# Fitting a minibinder to a tick coiled-coil protein

The surface this binder covers is mostly helical, with greasy side chains lying among charged ones and loops around its edges. It belongs to a coiled-coil domain-containing protein from the tick genus Rhipicephalus.

The target sequence, possibly one domain of the protein: MAEAASRESFAILCGMIEYVLTTSKLKLESSDYIPGGAFPEDESTRDALSQVLENTAFFGEIILRLPNIAHAVLNMNKAGAVVLNWAIGFSNSTELYDETTTKLINLVAQELGLVERDPNYHNPYAVKQAKSESPVPPTEPVPKKKKKKIQRGPRLSRAEL

The starting minibinder, 63 residues long: VETAAEFRDRIFGERRLRQYHALLDTFLRRIGGDDSEDVRAVKEQLEELADEFWPRAERARAE

Co-folded model of the target and the binder:
Amino acid sequence: MAEAASRESFAILCGMIEYVLTTSKLKLESSDYIPGGAFPEDESTRDALSQVLENTAFFGEIILRLPNIAHAVLNMNKAGAVVLNWAIGFSNSTELYDETTTKLINLVAQELGLVERDPNYHNPYAVKQAKSESPVPPTEPVPKKKKKKIQRGPRLSRAEL
Amino acid sequence: VETAAEFRDRIFGERRLRQYHALLDTFLRRIGGDDSEDVRAVKEQLEELADEFWPRAERARAE
Repeated sequence: MAEAASRESFAILCGMIEYVLTTSKLKLESSDYIPGGAFPEDESTRDALSQVLENTAFFGEIILRLPNIAHAVLNMNKAGAVVLNWAIGFSNSTELYDETTTKLINLVAQELGLVERDPNYHNPYAVKQAKSESPVPPTEPVPKKKKKKIQRGPRLSRAEL
Repeated sequence: VETAAEFRDRIFGERRLRQYHALLDTFLRRIGGDDSEDVRAVKEQLEELADEFWPRAERARAE
């Protein structure tokens, strides 16, 4: 009931992300761009590329922080799950992400079961109740602010990225 | 023509972080009338995520 309301809120976000990713995928497929290949000179193609890379990373950050809700919603939205799976693989193949975002997307792929999990897989972003029995320590409010500042390149953009 | 390096700077730059913050803020407003505990928890998590996207200097000035 209350969980159903939280799932509805996440499902709205998922639908928005699905629309953007699907639209951008169609634009990229009608272009000559090949992920990992020559960087596109066409502005429309670069815009579609940025939409995929940015929104995949954005949604991935939310998925890792709210994995149980994300699993529930994506199980009920197969089209969203399919386009997200494509977007994760596509984004990795472009090699355009920085190191931090590359690690993020790898965690997302493992969280969602899109690739085989590392035996040492740990989602450091999950805010879970202490009832989790994962092989890694529960991620109770270990200083989220400190981890957030350290892990994000844009948080460091003033100094370097 | 934009280079790959310039493209990467653009997609991870402060302007894009503001765009993500605005999108997240719009999402939070769309669900803003739901006061259930689970929706409030989702809102709090997403507000913390939005804070990660907002420049630290702007938050420090507001302090």

Every structure and binding outcome here is a computed prediction, with no assay behind it. Each mutant is built on the running best and compared with it. Mutations always refer to the binder.

## The binder's N-terminal end

The first mutant, V1G, removes the side chain at the binder's tip. The starting design has no reliably predicted position on the target, so V1 has no known partners. The V1G variant is predicted to bind about as strongly. Its placement is just as uncertain, and the start remains the running best.

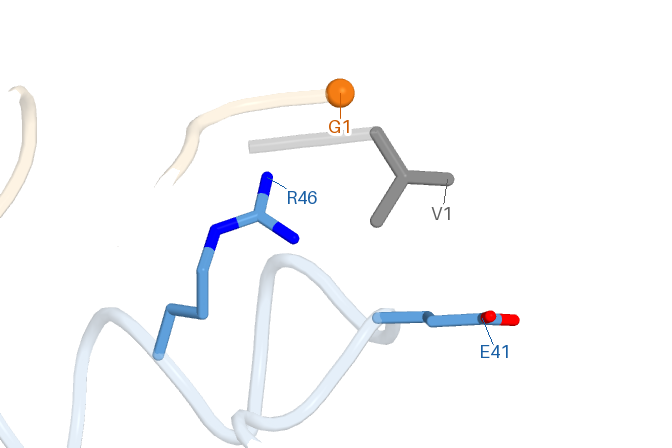
V1G near target E41 and R46, with the old side chain gray, the new one orange and target residues blue. Dashes in these pictures mark polar contacts in a single prediction; the text counts only contacts that most of the models share.

E2W, D9F and E52F swap acids for aromatics in the opening loop, first helix and third helix, all still without assignable contacts. Assuming the binder acquires them, the complex is predicted to be less stable. No dependable arrangement emerges to explain why, and they are dropped.

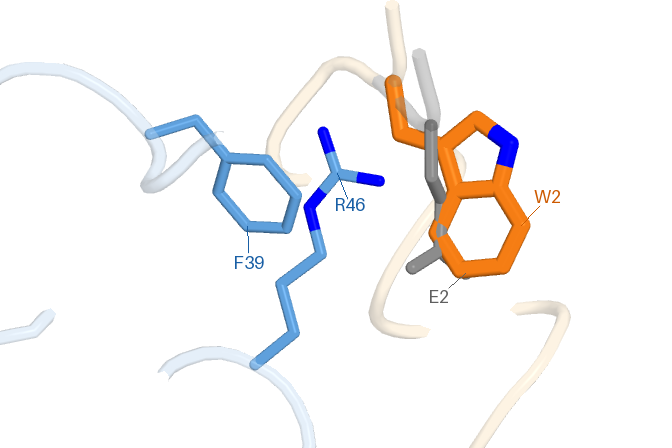
E2W near target F39 and R46.

I11L rearranges a greasy side chain, also without known partners, in the loop after the first helix. With I11L applied, predicted binding is enhanced. The binder now settles into place, with L11 against target S50, L53 and E54. Leucine branches farther from the backbone than isoleucine, which may suit this spot. It joins the running best.

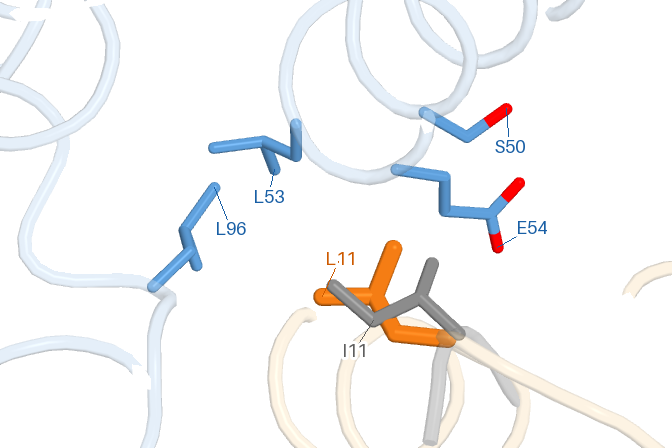
I11L with target S50, L53, E54 and L96.

E2D shortens a side chain that lies against target R46 and forms a salt bridge with it. This variant is expected to bind about as strongly. Aspartate makes no lasting contact, suggesting that the bridge contributes little. E2 stays.

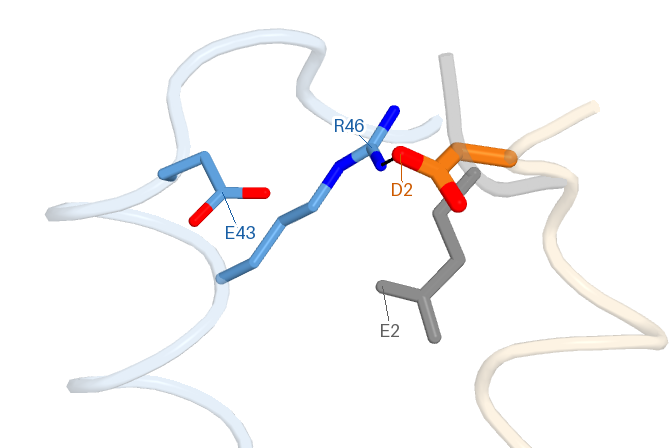
E2D with target E43 and R46.

## The second and third helices

L23M changes a second-helix leucine that rests on target L13, M16 and F58. Assuming the binder acquires L23M, the modelled complex is more stable. Methionine keeps only F58, and binder Q45 loses a hydrogen bond to the backbone of target Y125, so the contacts don't explain the gain. M23 is carried forward.

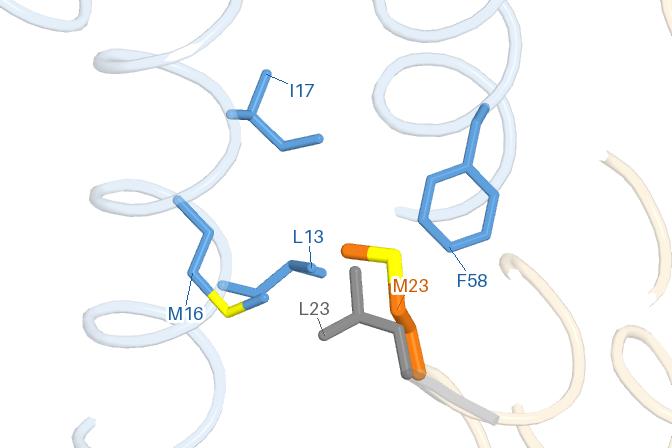
L23M with target L13, M16, I17 and F58.

L49E puts an acid in the third helix, where leucine leans on target E61 and R65. With L49E applied, predicted binding is sharply reduced, and the binder loses its defined position. Charged residues have greasy stems too: leucine probably fits against these, while glutamate sacrifices that packing and could repel target E61. L49 stays.

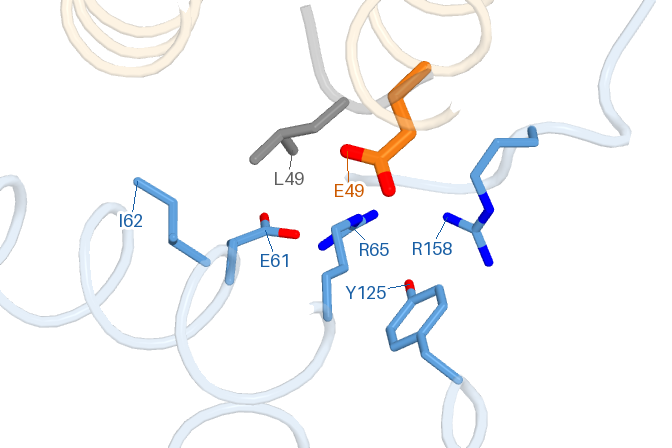
L49E with target E61, I62 and R65.

Y20H, D38E and V42I come together. Y20 packs against target E54, N55 and F58, hydrogen bonding to N55 and to the backbone of E54 and N55. D38 grazes target K131, and V42 touches target S6 and L66.

The variant is predicted to bind about as strongly. H20 keeps F58, E54 and a hydrogen bond to N55, but loses the backbone bonds. E38 approaches the like-charged target E3, and I42 meets target L66 and I69. Binder F12 and M23 also pick up contacts, so gains and losses may cancel. None of the three is kept.

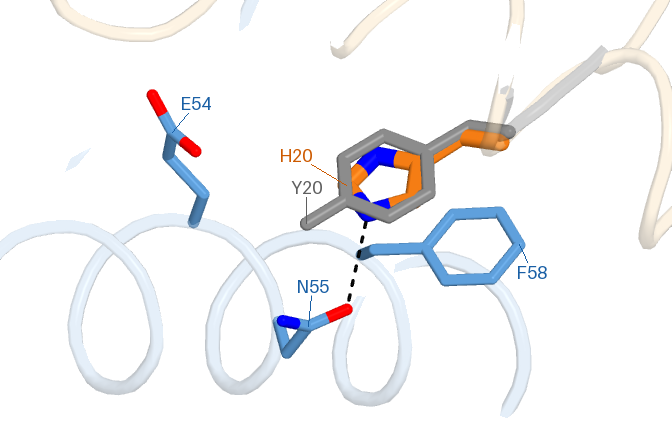
Y20H with target E54, N55 and F58.

## The loop around target L96

R8Y replaces a first-helix arginine that lies against target L96. Assuming the binder acquires R8Y, the complex is expected to be far less stable. The prediction no longer settles on a placement. A rigid ring may fit poorly where a slender, flexible side chain can follow the target's loop. R8 stays.

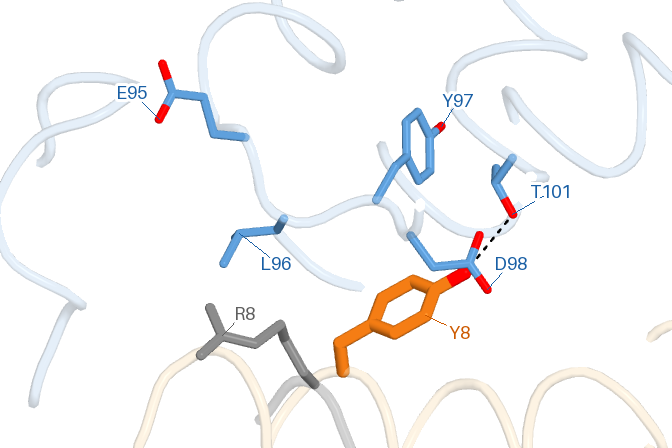
R8Y with target E95, L96, Y97 and D98.

## Along the third helix

D38N, E52S and P55V all alter the third helix. D38 skims target K131, and P55 has no regular partner. E52 forms a salt bridge with target R65 and touches target R158, but also sits near the like-charged target E61.

With these applied, predicted binding is greatly enhanced. N38 only brushes target E3, S52 and V55 make no steady contact, and binder V39 now packs against target E3. Removing acids near target glutamates may help, as may replacing a helix-disrupting proline, but their effects can't be separated. All three enter the running best.

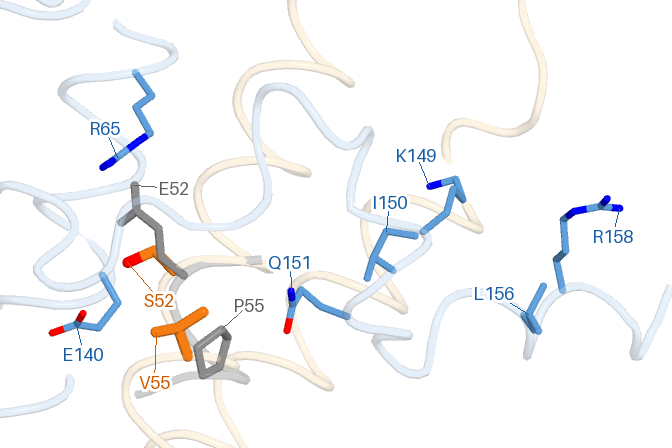
E52S and P55V with target R65, I150, L156 and R158.

V39A trims the valine that now touches target A2 and E3. The V39A variant is predicted to bind more strongly. Alanine just grazes target S6, while binder V42 comes to rest on that serine. A smaller, helix-friendly residue plausibly lets the surfaces sit together better. A39 is kept.

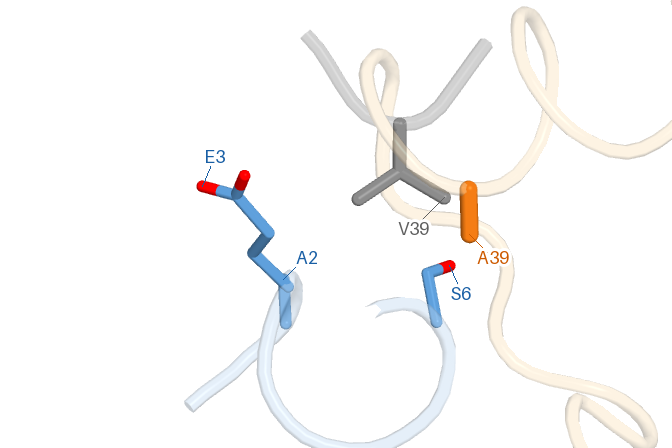
V39A with target A2, E3 and S6.

## The patch around target F39 and L53

The next mutant combines F7K, R8L and F12Y. F7 nestles among target F39, R46, L49, S50, L53 and L96. R8 touches target L96, while F12 packs against target E54 and A57, its backbone hydrogen bonding to E54.

Assuming the binder acquires all three, the modelled complex is far less stable. The binder shifts: K7 retains only F39, L8 scarcely reaches the target, and Y12 loses A57. New polar contacts from binder R16 don't appear to compensate. Putting a charge in F7's largely greasy pocket is a likely cause, though it isn't tested alone. The set is discarded.

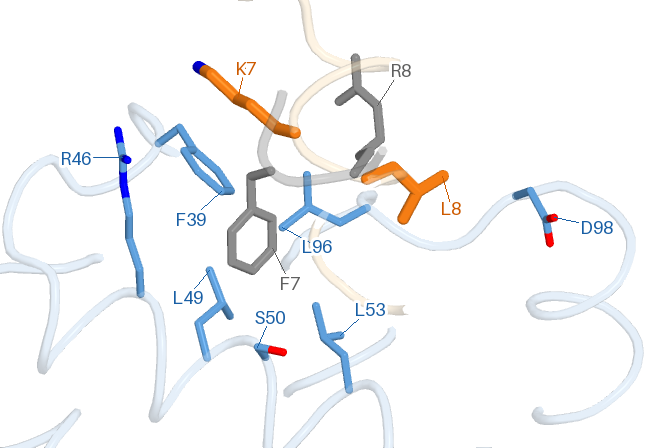
F7K and R8L with target F39, L49, L53 and L96.

A4L, L11M and S52P change an alanine against target F39, the leucine on target S50, L53 and E54, and a serine with no steady partner. With these applied, predicted binding is heavily reduced, and no reliable placement remains. Proline could disrupt the third helix, or either of the other changes could spoil the packing. None is retained.

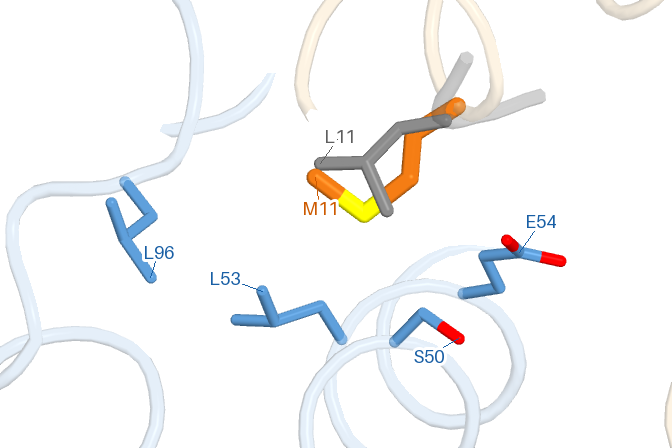
L11M with target S50, L53, E54 and L96.

L11R, F27E and E44Q follow. L11 sits as before, F27 in the second helix covers target S9, F10 and L13, and E44 has no consistent contact.

This variant is expected to bind far less strongly. The binder moves, and R11 leaves S50 and L53, forming a salt bridge with target D98. E27 hydrogen bonds to target S9 but loses F10, and Q44 stays free. The new polar bonds seem a poor trade for hydrophobic packing, though no single mutation can be blamed. The running best is unchanged.

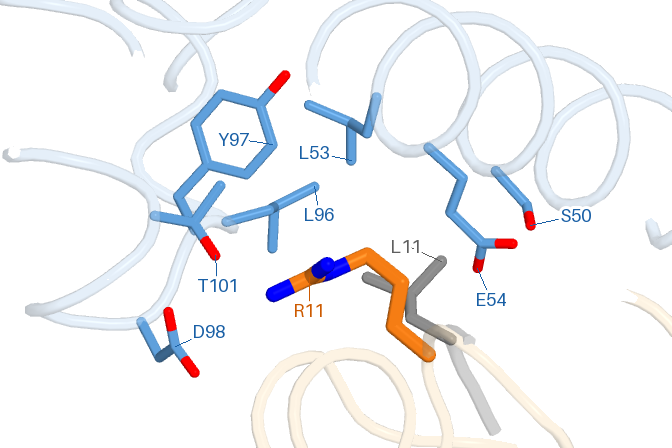
L11R with target S50, L53, E54 and D98.

A4E, G32A and E44R alter the alanine on target F39 and two residues with no regular target partners. Assuming the binder acquires them, the complex is predicted to be more stable. The binder shifts, E4 reaches both target F39 and L96, and binder R8 hydrogen bonds to the backbone of target E95 and L96. A32 and R44 make no lasting contact. A firmer hold on that loop may explain the gain, but the credit belongs to the set, which is carried forward.

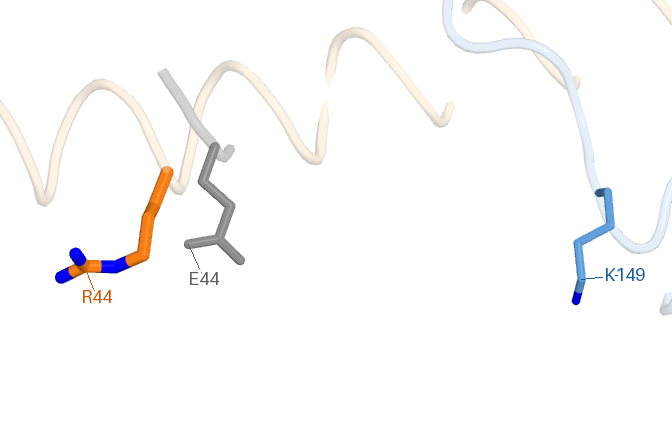
E44R near target K149.

## Around target R65 and R155

R29V, E47D and L49W arrive together. R29 brushes target L161, E47 has no steady partner, and L49 packs against target E61, I62 and R65. With these applied, predicted binding is drastically reduced, and the binder's position becomes uncertain. Tryptophan may be too bulky for a site that suits leucine, although the other mutations could contribute. All are dropped.

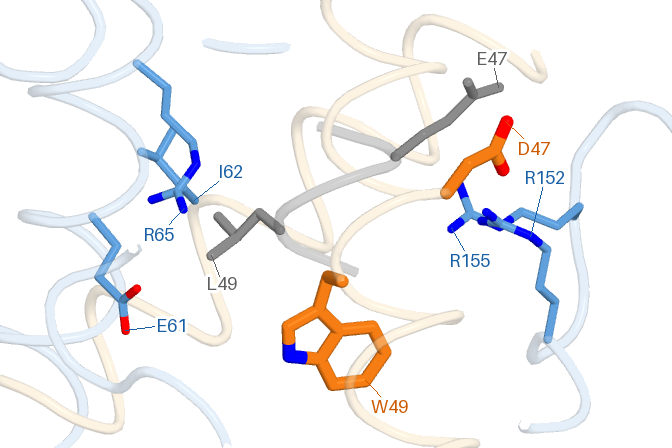
L49W and E47D with target E61, I62, R65 and R155.

## The aromatic pocket and the interface rim

F7W enlarges the ring lodged among target F39, R46, L49, S50, L53 and L96. The F7W variant is predicted to bind about as strongly. Tryptophan keeps those neighbors and hydrogen bonds to the backbone of target R46. However, binder E4 loses target L96 and binder R8 loses its bonds to that loop's backbone, perhaps offsetting the gain. F7 stays.

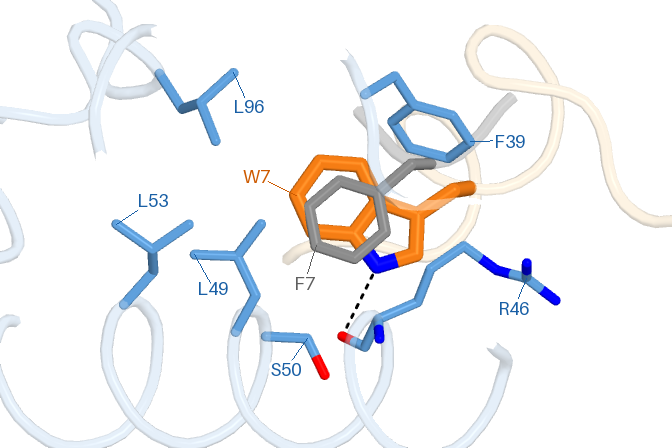
F7W with target F39, R46, L49, S50, L53 and L96.

D51Y replaces a third-helix aspartate that forms a salt bridge with target R155. Assuming the binder acquires D51Y, the modelled complex is about as stable as before. Tyrosine lies against target R155 and S157, and binder E48 gains a salt bridge with target K128. These may make up for the lost bridge. D51 stays.

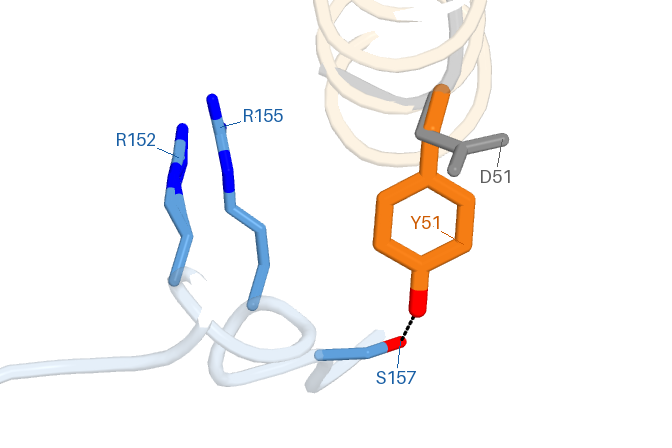
D51Y with target R152, R155 and S157.

## What this target wants

The best design carries A4E, I11L, L23M, G32A, D38N, V39A, E44R, E52S and P55V. It has a confidently modelled interface and is predicted to bind far better than the start.

Its sequence: VETEAEFRDRLFGERRLRQYHAMLDTFLRRIAGDDSENARAVKRQLEELADSFWVRAERARAE

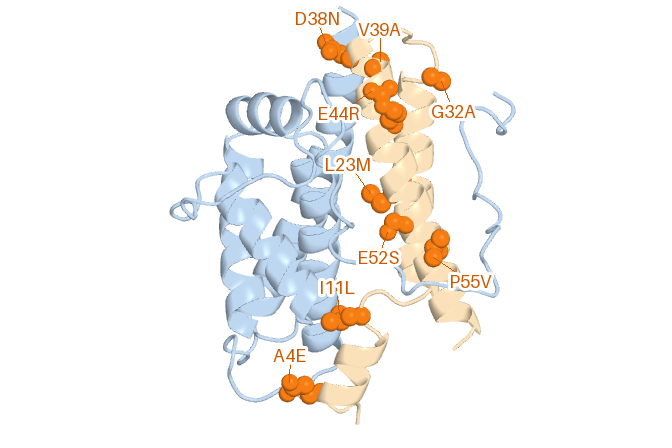
The final complex, with the target pale blue, the binder pale orange and side chains that differ from the start as orange spheres.

The predictions favor an aromatic at binder position 7, in the pocket around target F39, L49 and L53, with leucine at 11 beside it. Arginine suits position 8, where it can bond to the backbone of target E95 and L96.

Farther along, they favor methionine at 23 against target F58, a small residue at 39, and leucine at 49 against target E61, I62 and R65. Binder F12 and Y20 add packing and hydrogen bonds around target E54, while F27 covers target F10 and L13. The third helix does better with N38, S52 and V55 as a group.

The clearest things to avoid are an acid at binder position 49 and tyrosine at 8. Combined mutants also argue, less directly, against charges at 7, 11 and 27, tryptophan at 49 and proline at 52. The salt bridges at 2 and 51 look replaceable, so the predictions favor protecting well-fitted hydrophobic packing first.